# Shaping a nanobody against prefoldin subunit 6

The target is fungal prefoldin subunit 6, part of a chaperone that assists protein folding. Its binding site combines helical surfaces with neighbouring strands and loops.

Target sequence: MTYQSKLETISKNYQKTQDELFRMLEAQQKLNSQFQENKLVQKEFSILENEAIIYKLTGPILIKQKKSEAILNVKKRLEYIETEM

Starting nanobody: QVQLQESGGGLVQAGGSLRLSCAASGRISSLTGMGWFRQAPGKEREFVATISFRGRTPYYTDSVKGRFTISRDNAKNTVYLQMNSLKPDDTAVYYCAALVIYATTGDGEYFVMYWGQGTQVTVSS

Co-folded model of the target and the binder:
Amino acid sequence: MTYQSKLETISKNYQKTQDELFRMLEAQQKLNSQFQENKLVQKEFSILENEAIIYKLTGPILIKQKKSEAILNVKKRLEYIETEM
Amino acid sequence: QVQLQESGGGLVQAGGSLRLSCAASGRISSLTGMGWFRQAPGKEREFVATISFRGRTPYYTDSVKGRFTISRDNAKNTVYLQMNSLKPDDTAVYYCAALVIYATTGDGEYFVMYWGQGTQVTVSS
Repeated sequence: MTYQSKLETISKNYQKTQDELFRMLEAQQKLNSQFQENKLVQKEFSILENEAIIYKLTGPILIKQKKSEAILNVKKRLEYIETEM
Repeated sequence: QVQLQESGGGLVQAGGSLRLSCAASGRISSLTGMGWFRQAPGKEREFVATISFRGRTPYYTDSVKGRFTISRDNAKNTVYLQMNSLKPDDTAVYYCAALVIYATTGDGEYFVMYWGQGTQVTVSS
């Protein structure tokens, strides 16, 4: 390998490592953002009256959901996010 | 702990326009969006439009795309629904709703946790 070819290889490997680090940091920031959002939902549920009507909206679809099921879903989501962090 | 007050409903001829308003008060800092829903007599409440406080593009049900526009005035904590080219099928009680994101790994799913009392929109032919 020429001197120039060795420099190109080292530079390429350095860039690859930087790209991998950047992708990992973005993934971690996304998980942290999702964690904070789910914590806010949990907090909002704790303030709601027990008889409050909760609906889940997925795209255009609106589904009534029991408060207890909604609380459990958020809890499971937080646990999942924590294991991925 | 969030209060929603709709206004702007009424009777209008087909092809006409109305602008609905929804003022939010109370613990609004936890909300991630607001939306409009409607319920015609004998039908289930259906989604019309949502606006995100988190920078996502507004989302509309197919039957109102190009005719309805949802917008927000952050200074007044108010959301609007501009309804143009109204049809008799748009006749319904329109409800404002306050949304908290259902945080999945993916999409903008929401819990709808607070509702207004509704405002009647009637479109005559």

All structures here, and all verdicts on whether binding rises, falls or holds, are computed rather than measured. Numbering runs sequentially along each chain, without an antibody scheme, and residues are the nanobody's unless marked as the target's.

## 1. T105L + E109D

In the CDR3 loop, Thr105 makes a backbone hydrogen bond to target Gln34, and Glu109 hydrogen-bonds to target Thr58. What does T105L + E109D do?

Binding is expected to stay about level, so the starting sequence remains the working design. Both bonds disappear, as does Ala103's bond to target Arg77, though Asp109 still touches target Thr58. These bonds seem dispensable here.

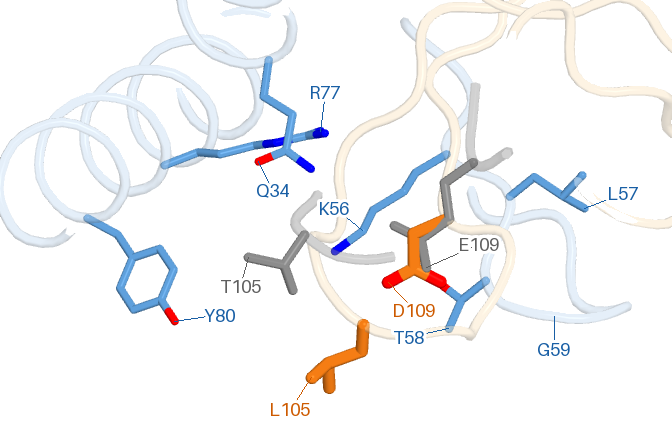
T105L + E109D near target Gln34 and Thr58, with old side chains gray, new ones orange and target residues blue. The close-ups each come from a single predicted structure, whose polar contacts are dashed; only those that persist from model to model count as bonds in the text.

## 2. A103K + E109P

What if A103K + E109P replaces the residues bonded to target Arg77 and Thr58?

This is expected to hurt, and the variant cannot be placed reliably. Proline may constrain the loop, or lysine may be repelled by target Arg77.

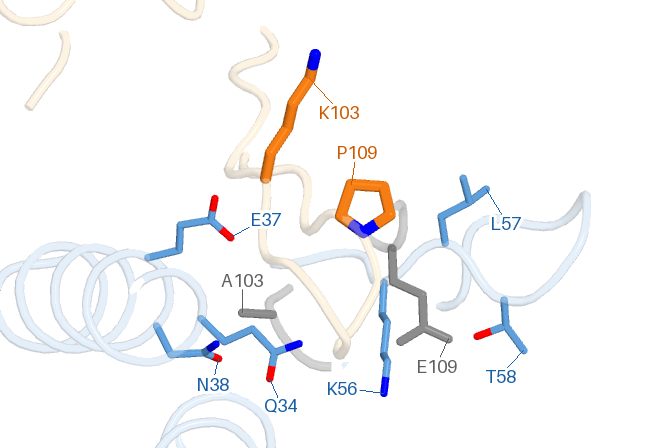
A103K + E109P near target Gln34, Asn38 and Thr58.

## 3. F111G + Y114V

Phe111 nestles among target Val41, Phe45, Ile54, Ala70 and Val74, while Tyr114 hydrogen-bonds to target Glu44. How does F111G + Y114V fare?

The pair is expected to hurt. No dependable complex emerges, but glycine would vacate a hydrophobic pocket and valine has no hydroxyl to offer.

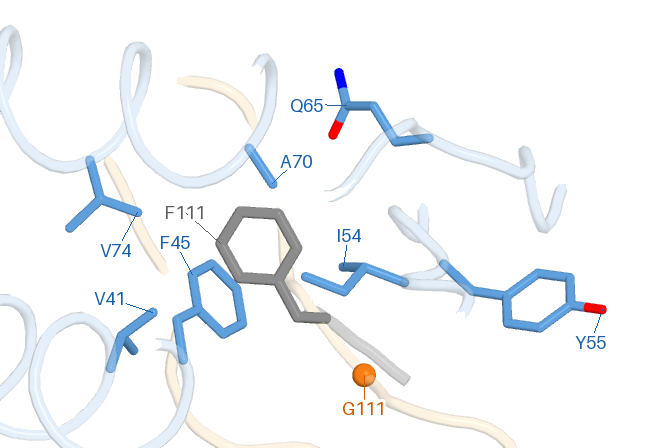
F111G among target Val41, Phe45, Ile54 and Val74.

## 4. F111H + Y114W

What about F111H + Y114W, which keeps rings facing that pocket and target Glu44?

It too is expected to hurt, leaving the binding geometry uncertain. Histidine may be too polar, or tryptophan too bulky.

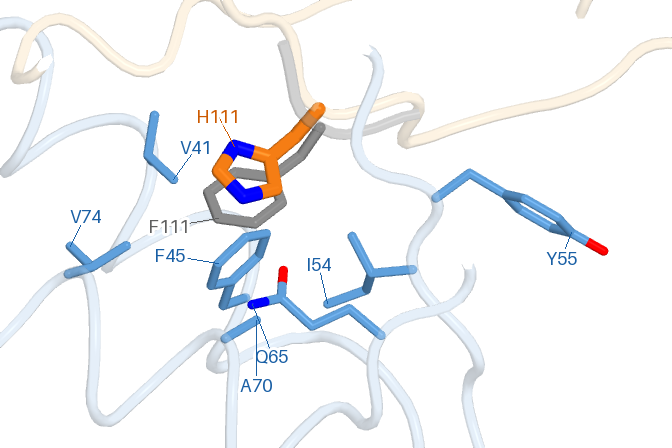
F111H among target Val41, Phe45, Ile54 and Ala70.

## 5. V112I

Val112 rests against target Tyr55 and pairs with it backbone to backbone. Does the extra carbon of V112I matter?

It is expected to help greatly, and joins the working design. The backbone bond persists, though packing against target Tyr55 is lost. Tyr102 gains a hydrogen bond to target Asn73's backbone and contact with target Val74, while Met113 reaches target Ile54. The benefit may come from reseating the loop.

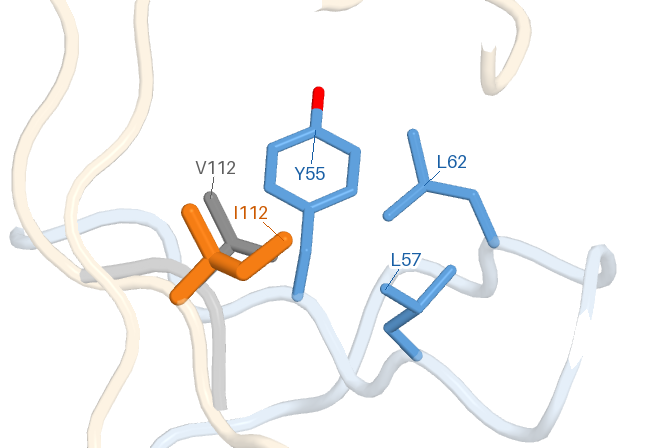
V112I beside target Tyr55, Leu57 and Leu62.

## 6. Y102R

Tyr102 now lies against target Asn38, Asn73, Val74 and Arg77. What follows from Y102R?

The change is expected to hurt badly, and no trustworthy arrangement is found. Arginine removes the ring and probably brings positive charge too near target Arg77.

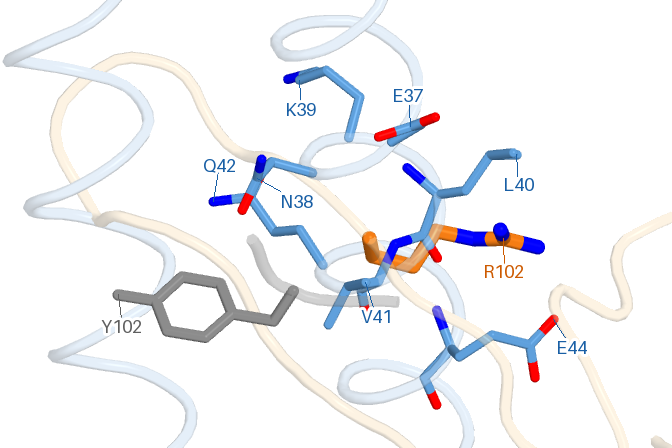
Y102R laid onto the earlier design's pose, near target Glu37, Asn38 and Val41.

## 7. I101L + Y110F

Ile101 touches target Glu37, and Tyr110 both leans on target Leu57 and pairs with its backbone. Where does I101L + Y110F lead?

Together they are expected to hurt. Phe110 keeps its predecessor's contacts, but Leu101 only grazes the helix and Tyr102 loses its bond to target Asn73. That suggests position 101 is responsible, without isolating it.

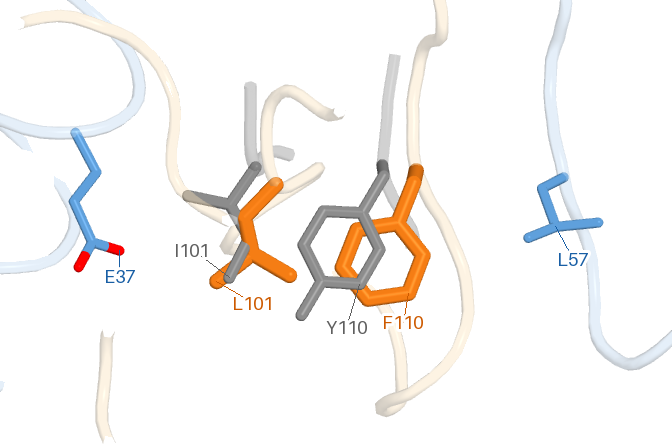
I101L + Y110F with target Glu37 and Leu57.

## 8. I112M + Y114I

Ile112 pairs with target Tyr55, while Tyr114 bonds to target Glu44 and touches target Leu48. How does I112M + Y114I compare?

It is expected to hurt severely, with no clear placement. Losing either the strand-favoring branch at 112 or the hydroxyl at 114 could explain this.

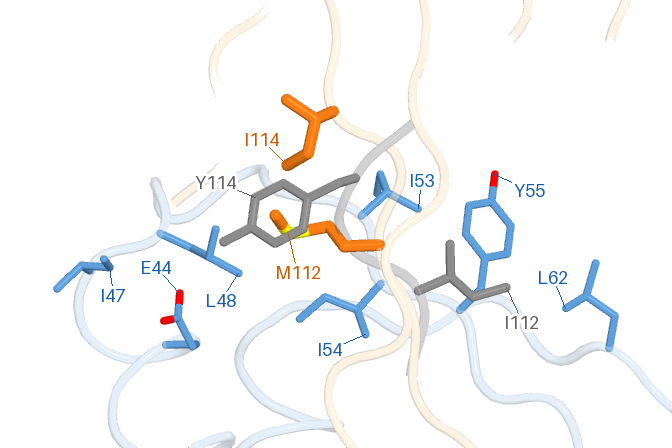
I112M + Y114I near target Glu44, Leu48 and Tyr55.

## 9. T50V + Y102W

Thr50 in CDR2 just brushes target Leu57, and Tyr102 sits against the target's helices. What comes of T50V + Y102W?

This variant is expected to hurt. Val50 stays peripheral and Trp102 finds no lasting contact, perhaps because its ring is too large. Arg27 meets target Ile47 and Arg56 forms a salt bridge with target Glu37, apparently without compensating.

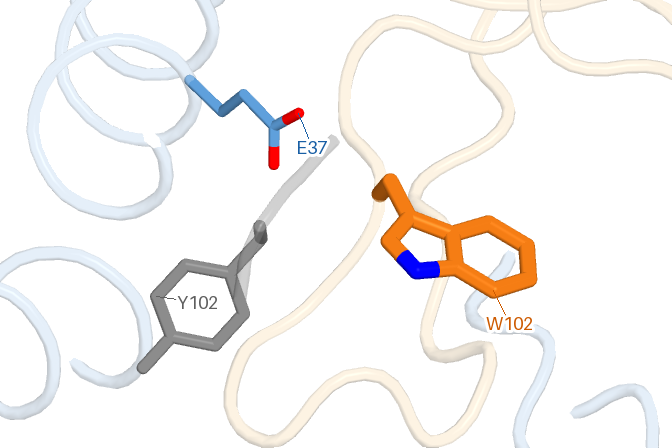
Y102W near target Glu37, with the old binder laid onto the new pose.

## 10. V100I + I101Y

Val100 touches target Val41, and Ile101 touches target Glu37 one helical turn away. What happens when V100I + I101Y enlarges both?

The pair is expected to help substantially, and the working design takes both changes. Ile100 spans target Val41 and Glu44, while Tyr101 lies against target Glu37. Fuller coverage of the helix is a plausible reason, though neither change can be credited alone.

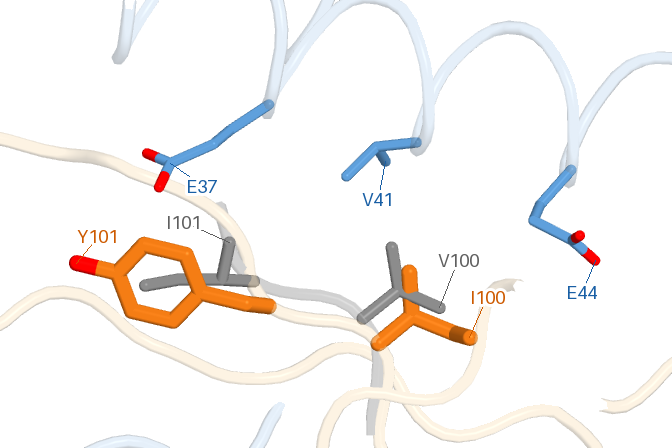
V100I + I101Y along target Glu37, Val41 and Glu44.

## 11. Y110R

Tyr110 meets target Leu57 through packing and backbone pairing. What is the effect of Y110R?

Arginine is expected to hurt sharply. The backbone bond survives, but the packing goes and Tyr101 leaves target Glu37. Although Glu109 gains a salt bridge with target Arg77, covering the hydrophobic leucine seems to matter more.

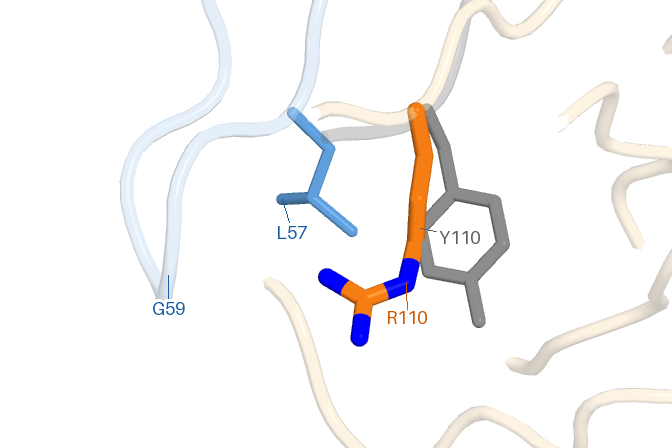
Y110R beside target Leu57 and Gly59.

## 12. R27Q + A103Y

Arg27 in CDR1 forms a salt bridge with target Glu44, touches target Ile47 and lies near the like-charged target Lys43. Ala103 now contacts target Gln34 and Asn38. How does R27Q + A103Y turn out?

It is expected to hurt considerably. Tyr103 keeps those contacts and reaches target Glu37, which Tyr101 loses, while Gln27 forfeits the salt bridge. The missing charge or competition between the tyrosines could be responsible.

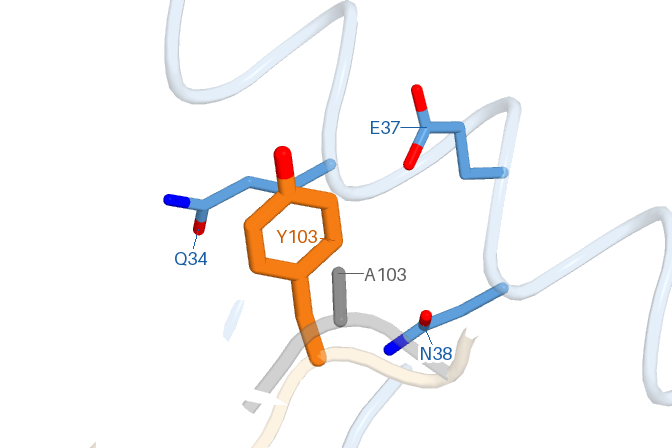
A103Y beside target Gln34, Glu37 and Asn38.

## 13. I112S + Y114W

With Ile112 bonded to target Tyr55 and Tyr114 to target Glu44, what does I112S + Y114W bring?

These changes are expected to hurt greatly, and the complex is left unresolved. Serine may support the strand poorly, or tryptophan may fail to replace tyrosine's hydrogen bond.

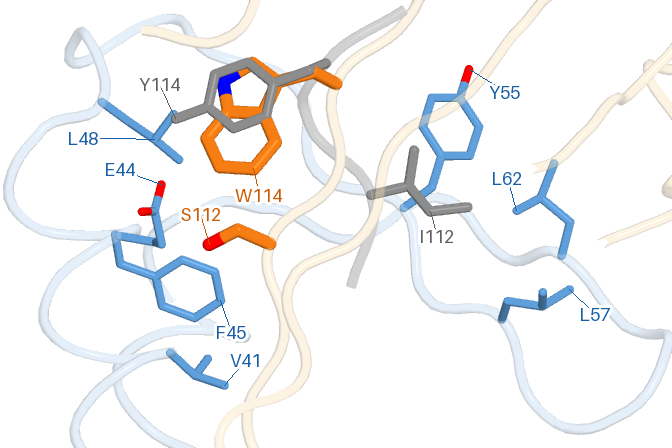
I112S + Y114W laid onto the earlier design's pose, near target Glu44 and Tyr55.

## 14. Y101M + Y102N

Tyr101 covers target Glu37, and Tyr102 covers target Asn38, Val74 and Arg77. What if Y101M + Y102N replaces both?

That is expected to hurt badly. Both new residues merely skim the helices, and Phe111 loses target Ala70. Neither seems to fill the space as tyrosine does.

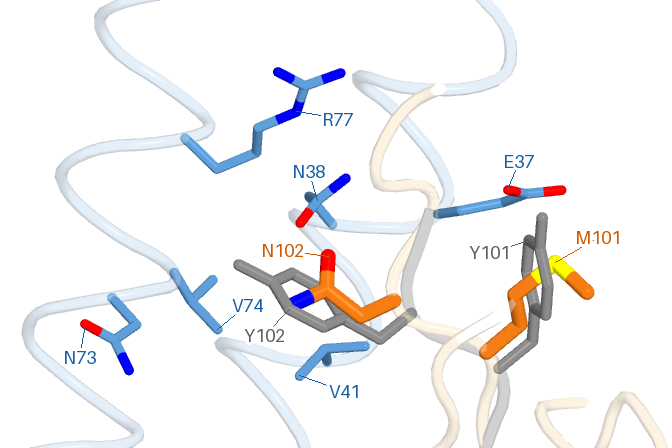
Y101M + Y102N near target Glu37, Asn38, Val74 and Arg77.

## 15. T105Q + I112F

Thr105 now hardly reaches target Arg77, while Ile112 pairs with target Tyr55. Does T105Q + I112F shift the balance?

It is expected to hurt heavily. Gln105 stays marginal, and Phe112 keeps the backbone bond while reaching target Leu57. In the framework, Phe37 loses that leucine and Phe47 loses target Pro60. Despite gains by Arg45 and Trp115, the new ring may crowd its neighbours.

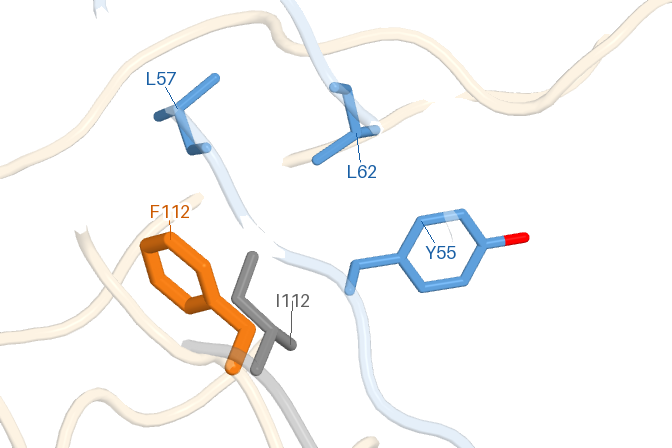
I112F beside target Tyr55, Leu57 and Leu62.

## 16. I100F

Ile100 lies across target Val41 and Glu44. What difference does I100F make?

Little difference is expected, so the working design keeps isoleucine. Phe100 holds target Glu44 but loses target Val41. Ser30 shifts its packing to target Leu40 and Tyr114 settles against target Glu44, apparently an even trade.

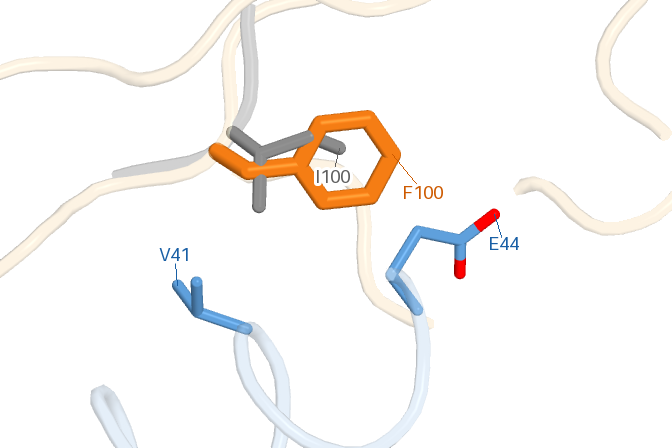
I100F with target Val41 and Glu44.

## 17. Y101N

Tyr101 rests on target Glu37. How does Y101N alone fare?

It is expected to hurt severely. Asn101 scarcely meets the helix, and Tyr102 leaves target Asn38, Val74 and Arg77 for target Lys56. Good packing at 101 probably helps position the next residue.

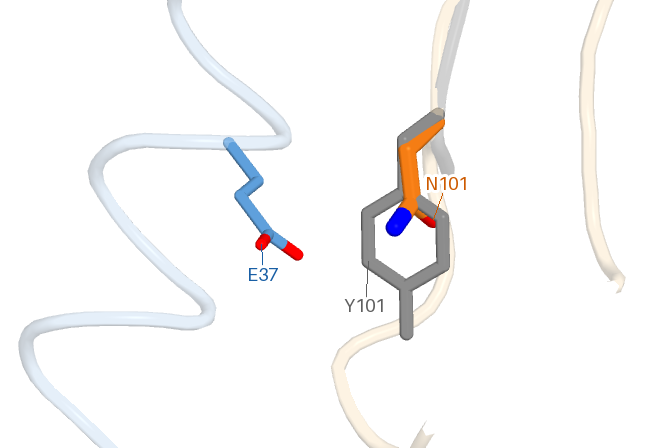
Y101N beside target Glu37.

## 18. F111M

Phe111 occupies its hydrophobic pocket and also touches target Lys56. What does F111M, another nonpolar side chain, do there?

Methionine is expected to hurt greatly. It retains target Val41, Phe45 and Ile54 but misses target Lys56, Ala70 and Val74, suggesting that the pocket needs breadth as well as hydrophobicity.

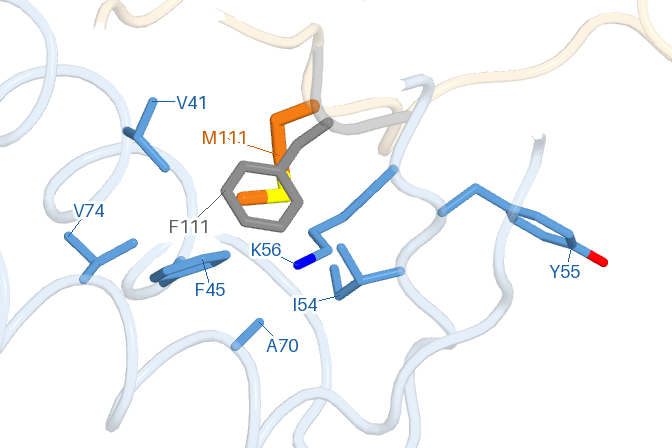
F111M among target Val41, Phe45, Ile54, Ala70 and Val74.

## 19. M113L

Met113 sits against target Phe45, Leu48 and Ile54. What about M113L?

It is expected neither to help nor to hurt appreciably, and methionine stays. Leu113 reaches the same residues while Trp115 gains target Leu62, so this patch seems to accept either shape.

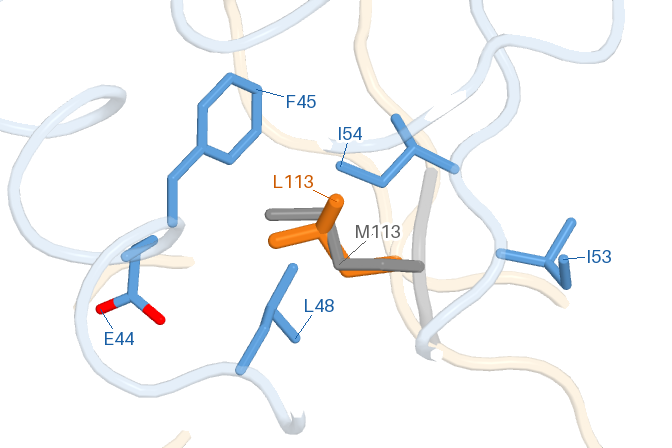
M113L against target Phe45, Leu48 and Ile54.

## The resulting design

The best design carries V100I + I101Y + V112I and is predicted to bind far better than the start, with a confidently modelled interface.

Final sequence: QVQLQESGGGLVQAGGSLRLSCAASGRISSLTGMGWFRQAPGKEREFVATISFRGRTPYYTDSVKGRFTISRDNAKNTVYLQMNSLKPDDTAVYYCAALIYYATTGDGEYFIMYWGQGTQVTVSS

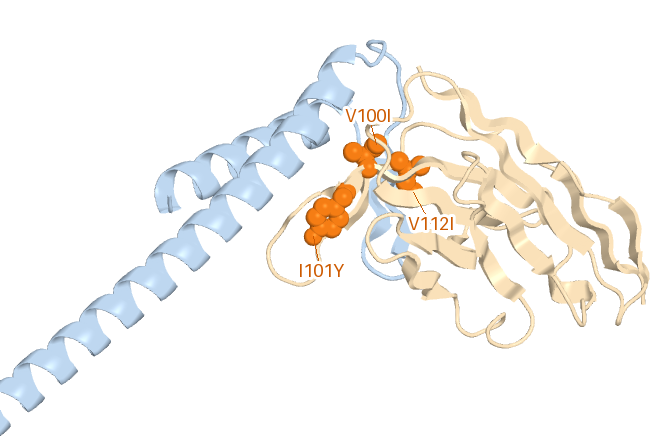
The final complex, with the target pale blue, the binder pale orange and changed side chains as orange spheres.

## What this target wants

The predictions favor a CDR3 that pairs with the target's strand while covering its helices. Tyr110 and Ile112 make the backbone bonds to target Leu57 and Tyr55, with a ring preferred at 110 and isoleucine the best residue tried at 112. Between them, Phe111 fills the hydrophobic pocket. Tyrosines are favored at 101 and 102, while 100 and 113 tolerate some hydrophobic variety.

Around this core, Arg27, Ser30 and Tyr114 offer polar partners to target Glu44, though their individual contributions are untested, and framework aromatics cover the target's strands.

The predictions discourage arginine at 102 or 110, asparagine at 101, and anything smaller or more polar at 111. Variants replacing Ile112 or Tyr114 also fare poorly, although each carries a second change that may share the blame.